Interviewer: A glutamate between two valines catches the eye at this site. It belongs to TPD1 protein homolog 1A-like, from Setaria, in a sequence that may be one domain of the protein.
Target sequence: MRDVVVTQDEGHRQSNGAKRFAVEVANRGGDAVSGIHLMCGYNFRTVRPVDTDVIVEVGHGNCLLIDGGSIAPGGTVSFGYTSYVRYDMTLLATTYDGGSS
The binder is an antibody Fv, a heavy and a light variable domain.
Starting binder: VH: DVQLQESGPSLVKPSQTLSLTCSVTGDSGSNNEISWIRKFPGNRLEYMGFVFVKDMKNYNPSLKSRISITRDTSKNQYYLDLNSVTTEDTATYYCANEVGGYWGQGTLVTVSA VL: DIVLTQSPATLSVTPGNSVSLSCRASQSVRYLLHWYQQKSHESPRLLIKYAKKLVSGIPSRFSGSGSGTDFTLSINSVETEDFGMYFCQQNGGDTPTFGGGTKLEIK
What surrounds that glutamate?

Designer: It is Glu57, on a strand. Numbers run sequentially along each chain shown, H: and L: mark the binder's chains, and residues without a prefix are the target's. In the starting model, L:Arg30 forms a salt bridge with Glu57, L:Tyr31 hydrogen-bonds to it and L:Leu32 rests against it. Elsewhere, H:Phe52 covers His37, Asn62, Leu92 and Ala93. Structures and outcomes alike are calculated estimates, and only experiments could confirm them.

Interviewer: The first mutant carries L:G92D, in CDR-L3. How does it compare with the starting design?

Designer: It is a better predicted binder, so it becomes the incumbent. L:Gly92 has no lasting contact with the target, whereas L:Asp92 forms a salt bridge with Arg45. The likely reason is that pairing of opposite charges, even though the new acid also sits close to Glu57, which is negative too. Elsewhere, L:Pro96 now packs against His60, while H:Asn58 loses its hydrogen bond to that residue.

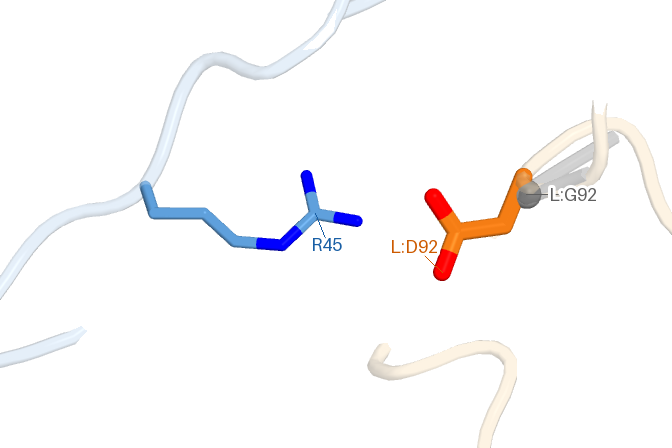
Close-up of L:G92D with the target's Arg45; the old side chain is gray, the new one orange and the target's residue blue. Only one of the repeated predictions is pictured each time, with dashes for its possible hydrogen bonds; only those that persist from model to model count as bonds in the text.

Interviewer: The next mutant pairs L:K53Q in CDR-L2 with L:N91Y in CDR-L3. What happens?

Designer: The pair underperforms the incumbent in silico, and the incumbent stays. L:Lys53 has a salt bridge with Asp53 and a hydrogen bond to the backbone of Thr52; L:Gln53 keeps only a hydrogen bond to Thr52. L:Asn91 hydrogen-bonds to the backbone of Val58, while L:Tyr91 packs on Val58 and Gly59 instead. Losing a positive charge beside Asp53 may hurt, but the two substitutions come together, so the blame can't be divided.

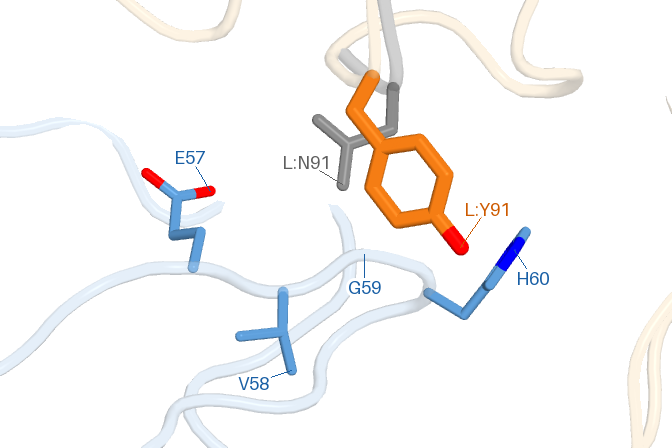
Close-up of L:N91Y with the target's Glu57, Val58, Gly59 and His60.

Interviewer: Now two phenylalanines: L:L32F in CDR-L1 and L:Y50F in CDR-L2.

Designer: By the score, this mutant is far inferior, and it is dropped. In the incumbent, L:Leu32 packs on Glu57 and L:Tyr50 on Val56. With both substitutions, the model finds no placement it can trust, so there are no reliable new contacts to read. Neither change can be singled out, and the contacts don't explain the result.

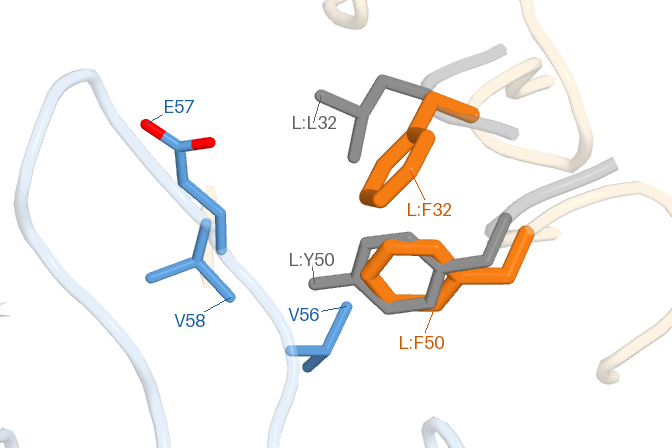
Close-up of L:L32F and L:Y50F with the target's Val56, Glu57 and Val58.

Interviewer: What about L:R30P, in CDR-L1?

Designer: The mutant is a much poorer predicted binder, and the incumbent holds. L:Arg30 does a lot here: it forms a salt bridge with Glu57, hydrogen-bonds to the backbone of Phe44 and packs on Arg45, despite the like charge there. Proline has no charge to offer Glu57, which probably accounts for much of the loss. The mutant's pose is itself unreliable, so its own contacts say little.

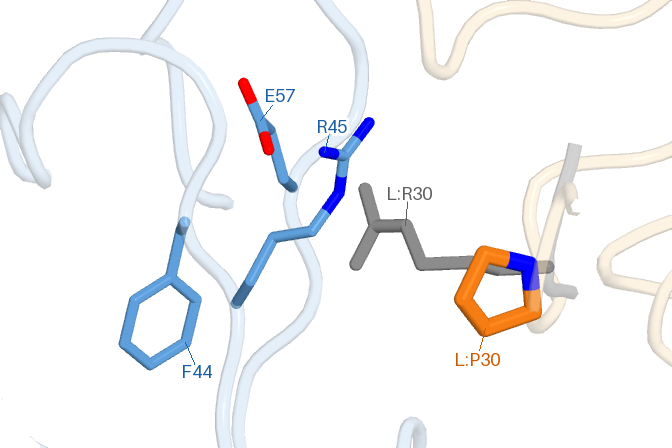
Close-up of L:R30P with the target's Phe44, Arg45 and Glu57.

Interviewer: On the heavy chain, one mutant combines H:G29D in CDR-H1 with H:F52H in CDR-H2.

Designer: It underperforms by a wide margin in silico, so nothing carries forward. H:Gly29 only grazes Thr95, while H:Phe52 packs on His37, Leu92 and Ala93. The mutant yields no dependable pose. Swapping a greasy ring for a more polar one against Leu92 and Ala93 may be costly, though H:G29D arrives at the same time and could share the blame.

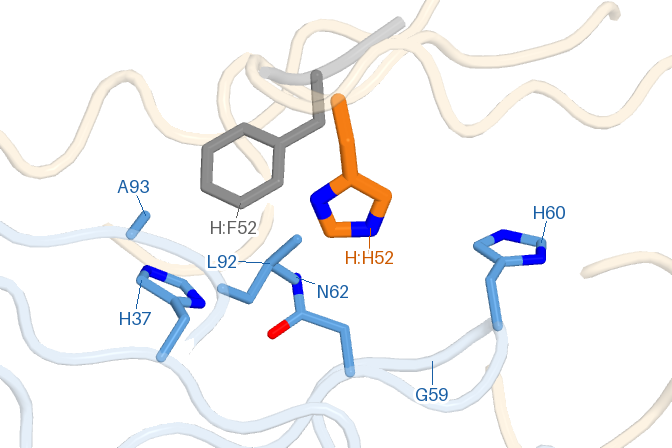
Close-up of H:F52H, laid onto the earlier design's pose, with the target's His37, Gly59, His60, Asn62, Leu92 and Ala93.

Interviewer: Another pair follows: H:F50S in CDR-H2 and L:R30H in CDR-L1.

Designer: This mutant is far inferior by the score, and the incumbent remains. H:Phe50 packs on His60, but H:Ser50 holds no lasting contact. L:Arg30 gives up its salt bridge with Glu57 and its other contacts; L:His30 ends up against Asp9 and Ala22, because the whole predicted pose is different. With a new pose and two substitutions, no single cause can be named.

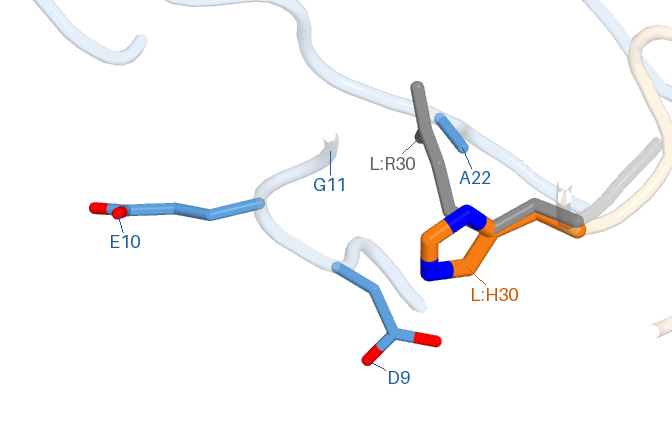
Close-up of L:R30H, with the old binder laid onto the new pose, and the target's Asp9, Glu10, Gly11 and Ala22.

Interviewer: Then H:K54Q, in CDR-H2, comes together with L:L32I, in CDR-L1.

Designer: The pair outperforms the incumbent in silico and replaces it. H:Lys54 lies only at the edge of Leu91 and Leu92, whereas H:Gln54 packs on Leu92 and hydrogen-bonds to its backbone. L:Ile32 packs on Glu57 just as L:Leu32 does. Among the shifts elsewhere, H:Asn58 regains its hydrogen bond to His60 and L:Tyr50 now touches Glu57. Which substitution deserves the credit stays open.

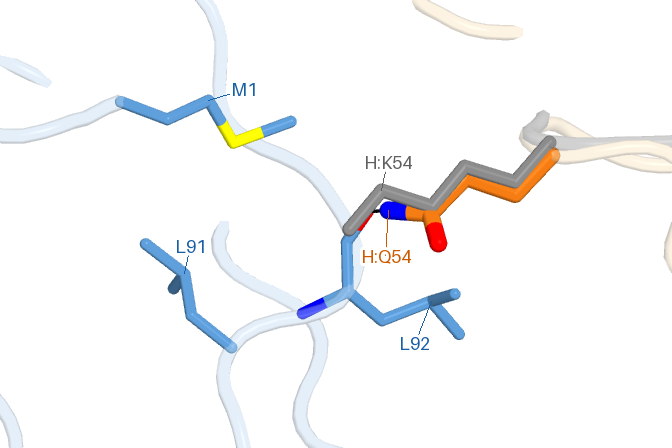
Close-up of H:K54Q with the target's Met1, Leu91 and Leu92.

Interviewer: H:E33R reverses a charge in CDR-H1. Where does that lead?

Designer: To a better predicted binder, and a new incumbent. H:Glu33 makes one hydrogen bond, to Asn62. H:Arg33 keeps it, adds hydrogen bonds to the backbones of Val58 and Gly59, and packs on Val58. His60 loses two hydrogen bonds, one from H:Asn58 and one from the backbone of L:Asp94. Since the site includes several acidic residues, shedding a negative charge may be part of the gain.

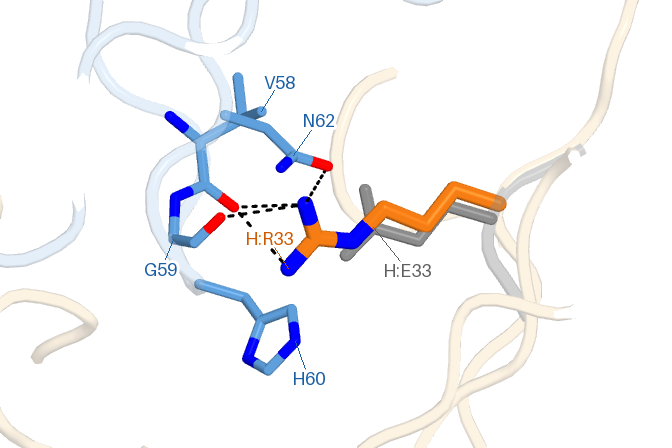
Close-up of H:E33R with the target's Val58, Gly59, His60 and Asn62.

Interviewer: The next mutant has H:Q54K, which restores the starting residue in CDR-H2, along with L:N91H in CDR-L3.

Designer: Superior by the score, it becomes the incumbent. At position 54, glutamine and lysine alike now make only marginal contact with Leu92. L:Asn91 hydrogen-bonds to the backbone of Val58, while L:His91 packs on Val58 instead. The visible change is at L:91, but the substitutions aren't tested apart, and trading one contact for another doesn't explain the gain.

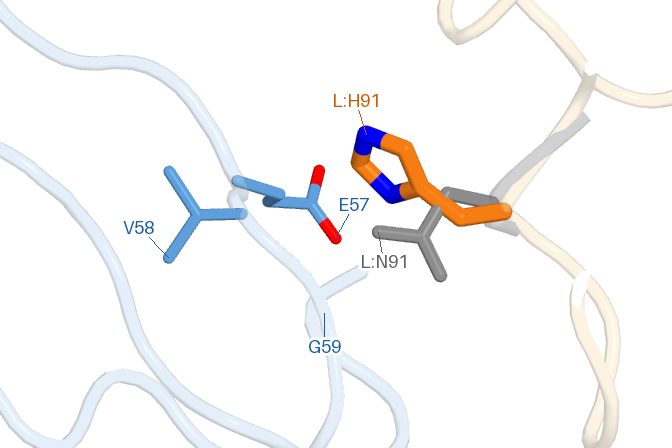
Close-up of L:N91H with the target's Glu57, Val58 and Gly59.

Interviewer: H:R33M returns to CDR-H1 and removes the arginine's charge. Does it matter?

Designer: Hardly: the mutant is level with the incumbent in silico, which therefore stays. That is striking, because H:Arg33 has hydrogen bonds to Asn62 and to the backbones of Val58 and Gly59, while H:Met33 merely skims Val58 and Asn62. H:Phe52 gains contact with Asn62 and Ala93, but H:Val99 no longer packs on Val58. Arginine and methionine both lack glutamate's negative charge, which may be what counts here.

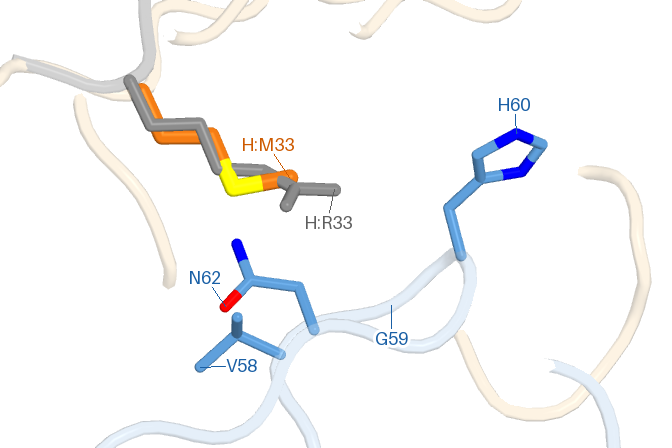
Close-up of H:R33M with the target's Val58, Gly59, His60 and Asn62.

Interviewer: H:F52Y adds just a hydroxyl group in CDR-H2. What does the prediction say?

Designer: That it makes a much poorer binder; the incumbent is kept. H:Phe52 packs on His37 and Leu92. H:Tyr52 still packs on His37 and gains a hydrogen bond to it, but loses Leu92. H:Arg33 also drops its packing on Val58 and its hydrogen bond to Asn62. Perhaps the added polarity suits the spot beside Leu92 badly, and the new hydrogen bond doesn't make up for it.

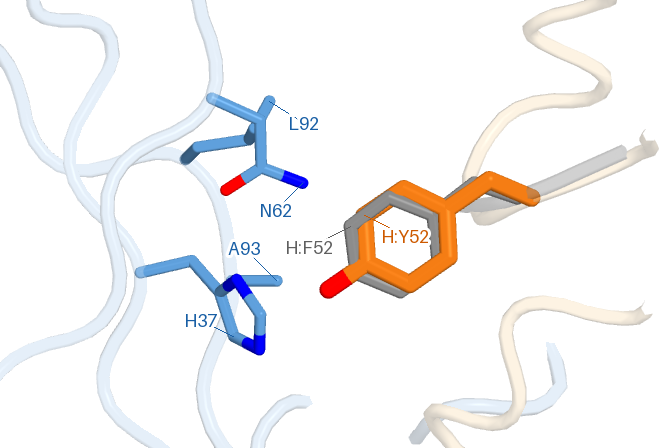
Close-up of H:F52Y with the target's His37, Asn62, Leu92 and Ala93.

Interviewer: And H:G29T, in CDR-H1?

Designer: This mutant underperforms in silico, and the incumbent stands. H:Gly29 sits lightly near Thr95, Gly99 and Ser100; H:Thr29 comes near Thr95 alone. H:Met56 also stops packing on His60. Those are small differences, and they don't clearly explain the result, although the extra bulk of threonine may be unwelcome.

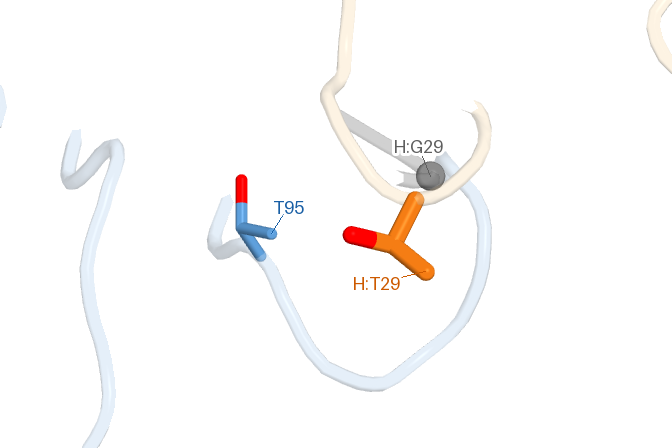
Close-up of H:G29T with the target's Thr95.

Interviewer: L:I32H puts a polar ring in CDR-L1. How does it fare?

Designer: It is a poorer predicted binder than the incumbent, which stays in place. L:Ile32 packs on Glu57; L:His32 does too, and adds a hydrogen bond to it. Locally that looks like a gain, so the contacts at this position don't explain the outcome. Farther away, H:Arg33 loses its contacts with Asn62 and the side of Val58, and H:Met56 leaves His60.

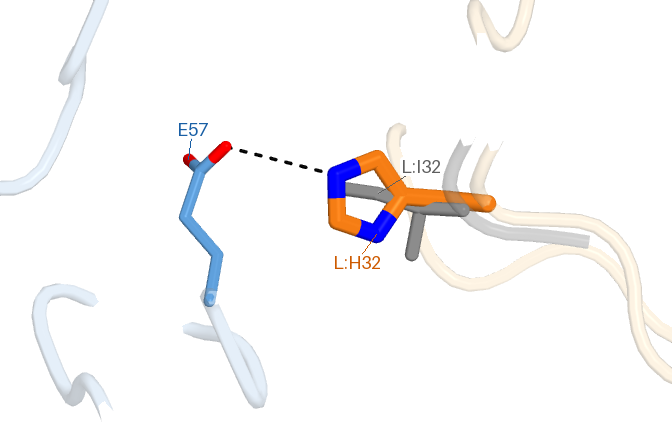
Close-up of L:I32H with the target's Glu57.

Interviewer: Two neighbors in CDR-H2 change together: H:F52N and H:V53A.

Designer: The mutant is far inferior by the score and goes no further. H:Phe52 packs on His37 and Leu92, and H:Val53 on Leu92 and Ala93. Both substitutions shrink the hydrophobic surface facing Leu92, a plausible reason for the drop. The model gives no trustworthy pose, however, and the shares of the two can't be separated.

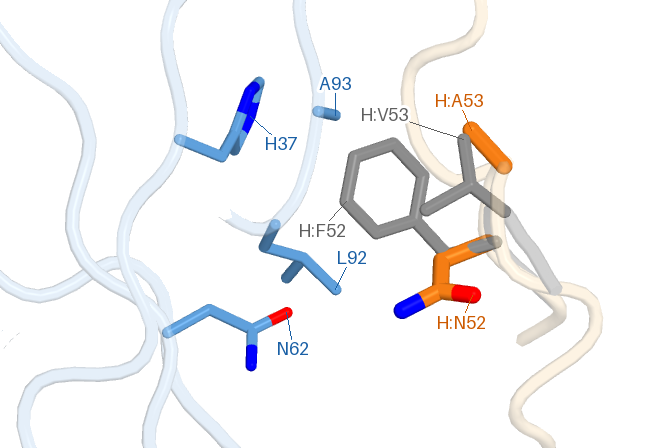
Close-up of H:F52N and H:V53A, laid onto the earlier design's pose, with the target's His37, Asn62, Leu92 and Ala93.

Interviewer: Two leucines come next: H:N31L in CDR-H1 and H:M56L in CDR-H2.

Designer: Together they underperform badly in silico, and the incumbent survives. H:Asn31 hydrogen-bonds to Ser100 and to the backbone of Thr94, which leucine's side chain cannot do. H:Met56 packs on Met39, His60 and Leu92. Neither leucine keeps a stable contact, and H:Arg33 loses most of its own. H:Phe52 and H:Asn58 pick up contacts with Asn62 and His60, without rescuing the prediction. The pair leaves the individual costs unknown.

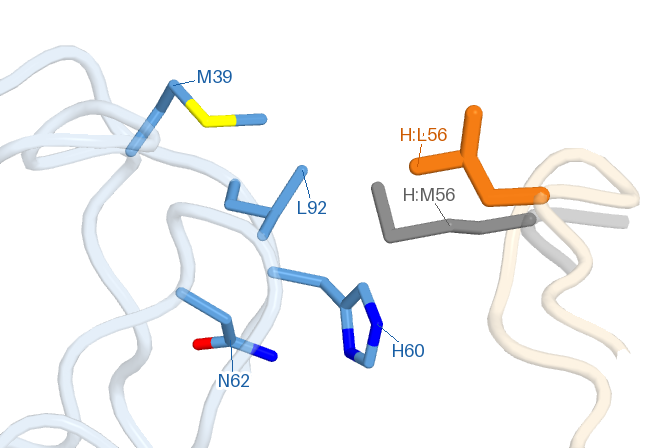
Close-up of H:M56L with the target's Met39, His60, Asn62 and Leu92.

Interviewer: Back beside the glutamate, L:Y31I alters CDR-L1. What is the outcome?

Designer: A far poorer predicted binder, so the incumbent is unchanged. L:Tyr31 packs on Thr52 and Val56, and hydrogen-bonds to Glu57 through both its side chain and its backbone. L:Ile31 only brushes Thr52. Isoleucine is hydrophobic but cannot hydrogen-bond through its side chain, which probably matters next to Glu57.

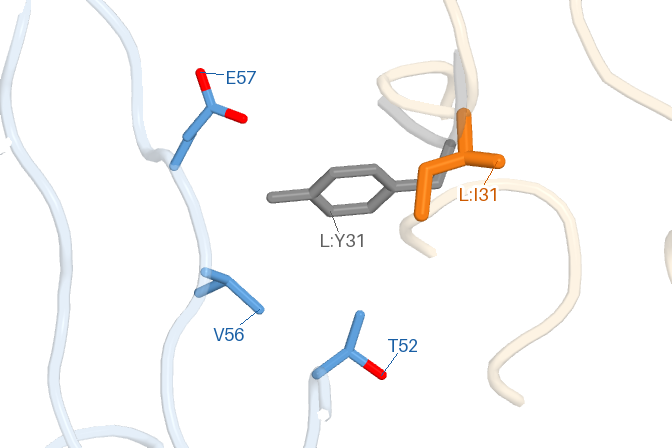
Close-up of L:Y31I with the target's Thr52, Val56 and Glu57.

Interviewer: And L:Y31G, which removes that side chain altogether?

Designer: It too is much inferior to the incumbent by the score. L:Gly31 has no enduring contact with the target, so the packing on Thr52 and Val56 and the hydrogen bonds to Glu57 all vanish. The simplest inference is that the tyrosine's ring and hydroxyl group are both missed.

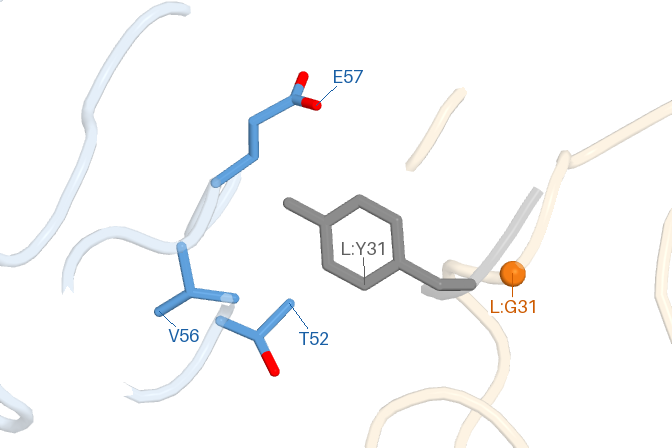
Close-up of L:Y31G with the target's Thr52, Val56 and Glu57.

Interviewer: H:F52D places a negative charge in CDR-H2. How does that mutant compare?

Designer: It falls far short of the incumbent in silico and is set aside. H:Asp52 makes no durable contact where H:Phe52 packs on His37 and Leu92, and the pose shifts. H:Val53 loses Leu92, H:Asn31 its hydrogen bond to the backbone of Thr94, and H:Arg33 its bond to Asn62. A charged side chain is probably a poor match for Leu92.

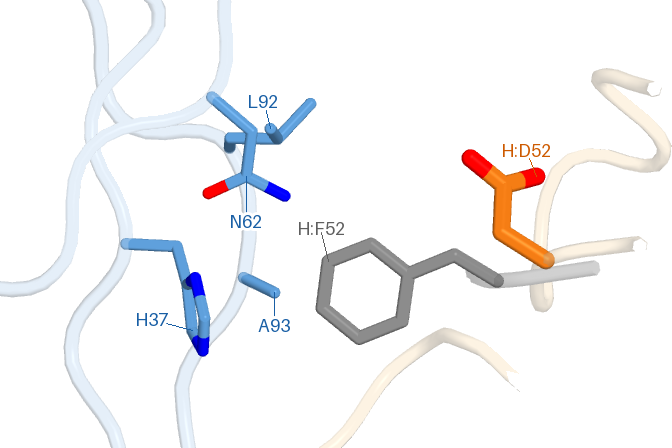
Close-up of H:F52D with the target's His37, Asn62, Leu92 and Ala93.

Interviewer: Which design is the overall best, then?

Designer: The one combining H:E33R, L:L32I, L:N91H and L:G92D, with H:Lys54 as at the start. It is a far better predicted binder than the starting design, and its modelled interface is confident.
Final binder: VH: DVQLQESGPSLVKPSQTLSLTCSVTGDSGSNNRISWIRKFPGNRLEYMGFVFVKDMKNYNPSLKSRISITRDTSKNQYYLDLNSVTTEDTATYYCANEVGGYWGQGTLVTVSA VL: DIVLTQSPATLSVTPGNSVSLSCRASQSVRYILHWYQQKSHESPRLLIKYAKKLVSGIPSRFSGSGSGTDFTLSINSVETEDFGMYFCQQHDGDTPTFGGGTKLEIK

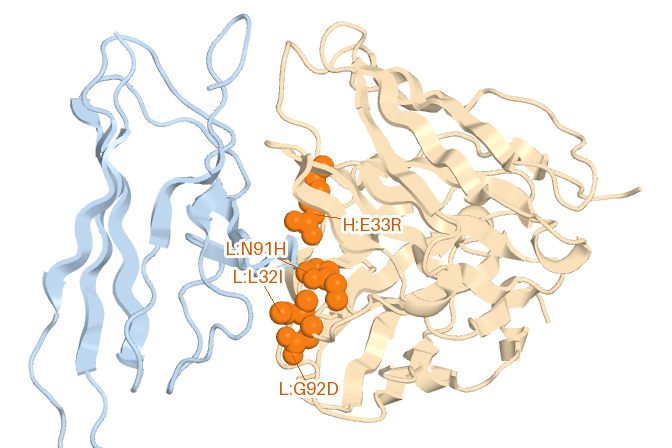
The whole final complex, with the target in pale blue, the binder in pale orange and the side chains that differ from the start as orange spheres.

Interviewer: What does this target want from a binder?

Designer: The predictions favor an aromatic, fully hydrophobic side chain at H:52, against His37 and Leu92. Tyrosine and aspartate each fail there alone, and histidine and asparagine fail in pairs. Around Glu57, they favor tyrosine at L:31, which both packs and hydrogen-bonds, and arginine at L:30 for its positive charge. At L:92, an acid that can reach Arg45 helps by itself.

At H:33, the advice is to avoid glutamate; arginine and methionine score about equally, so arginine's extra hydrogen bonds aren't clearly needed. L:32 seems to suit a compact aliphatic side chain: histidine alone is worse, while the evidence on phenylalanine and isoleucine comes from pairs. H:29 is best left as glycine, since threonine alone is worse and aspartate fails in a pair.

The rest is less certain. Keeping H:Asn31, H:Phe50, H:Val53, H:Met56, L:Tyr50 and L:Lys53 is prudent, but each is changed only alongside another residue. Histidine at L:91 comes with a gain and tyrosine with a loss, again in pairs, and H:54 shows no clear preference. Above all, the predictions warn against putting polar or charged groups beside Leu92, and against giving up the partners of Glu57.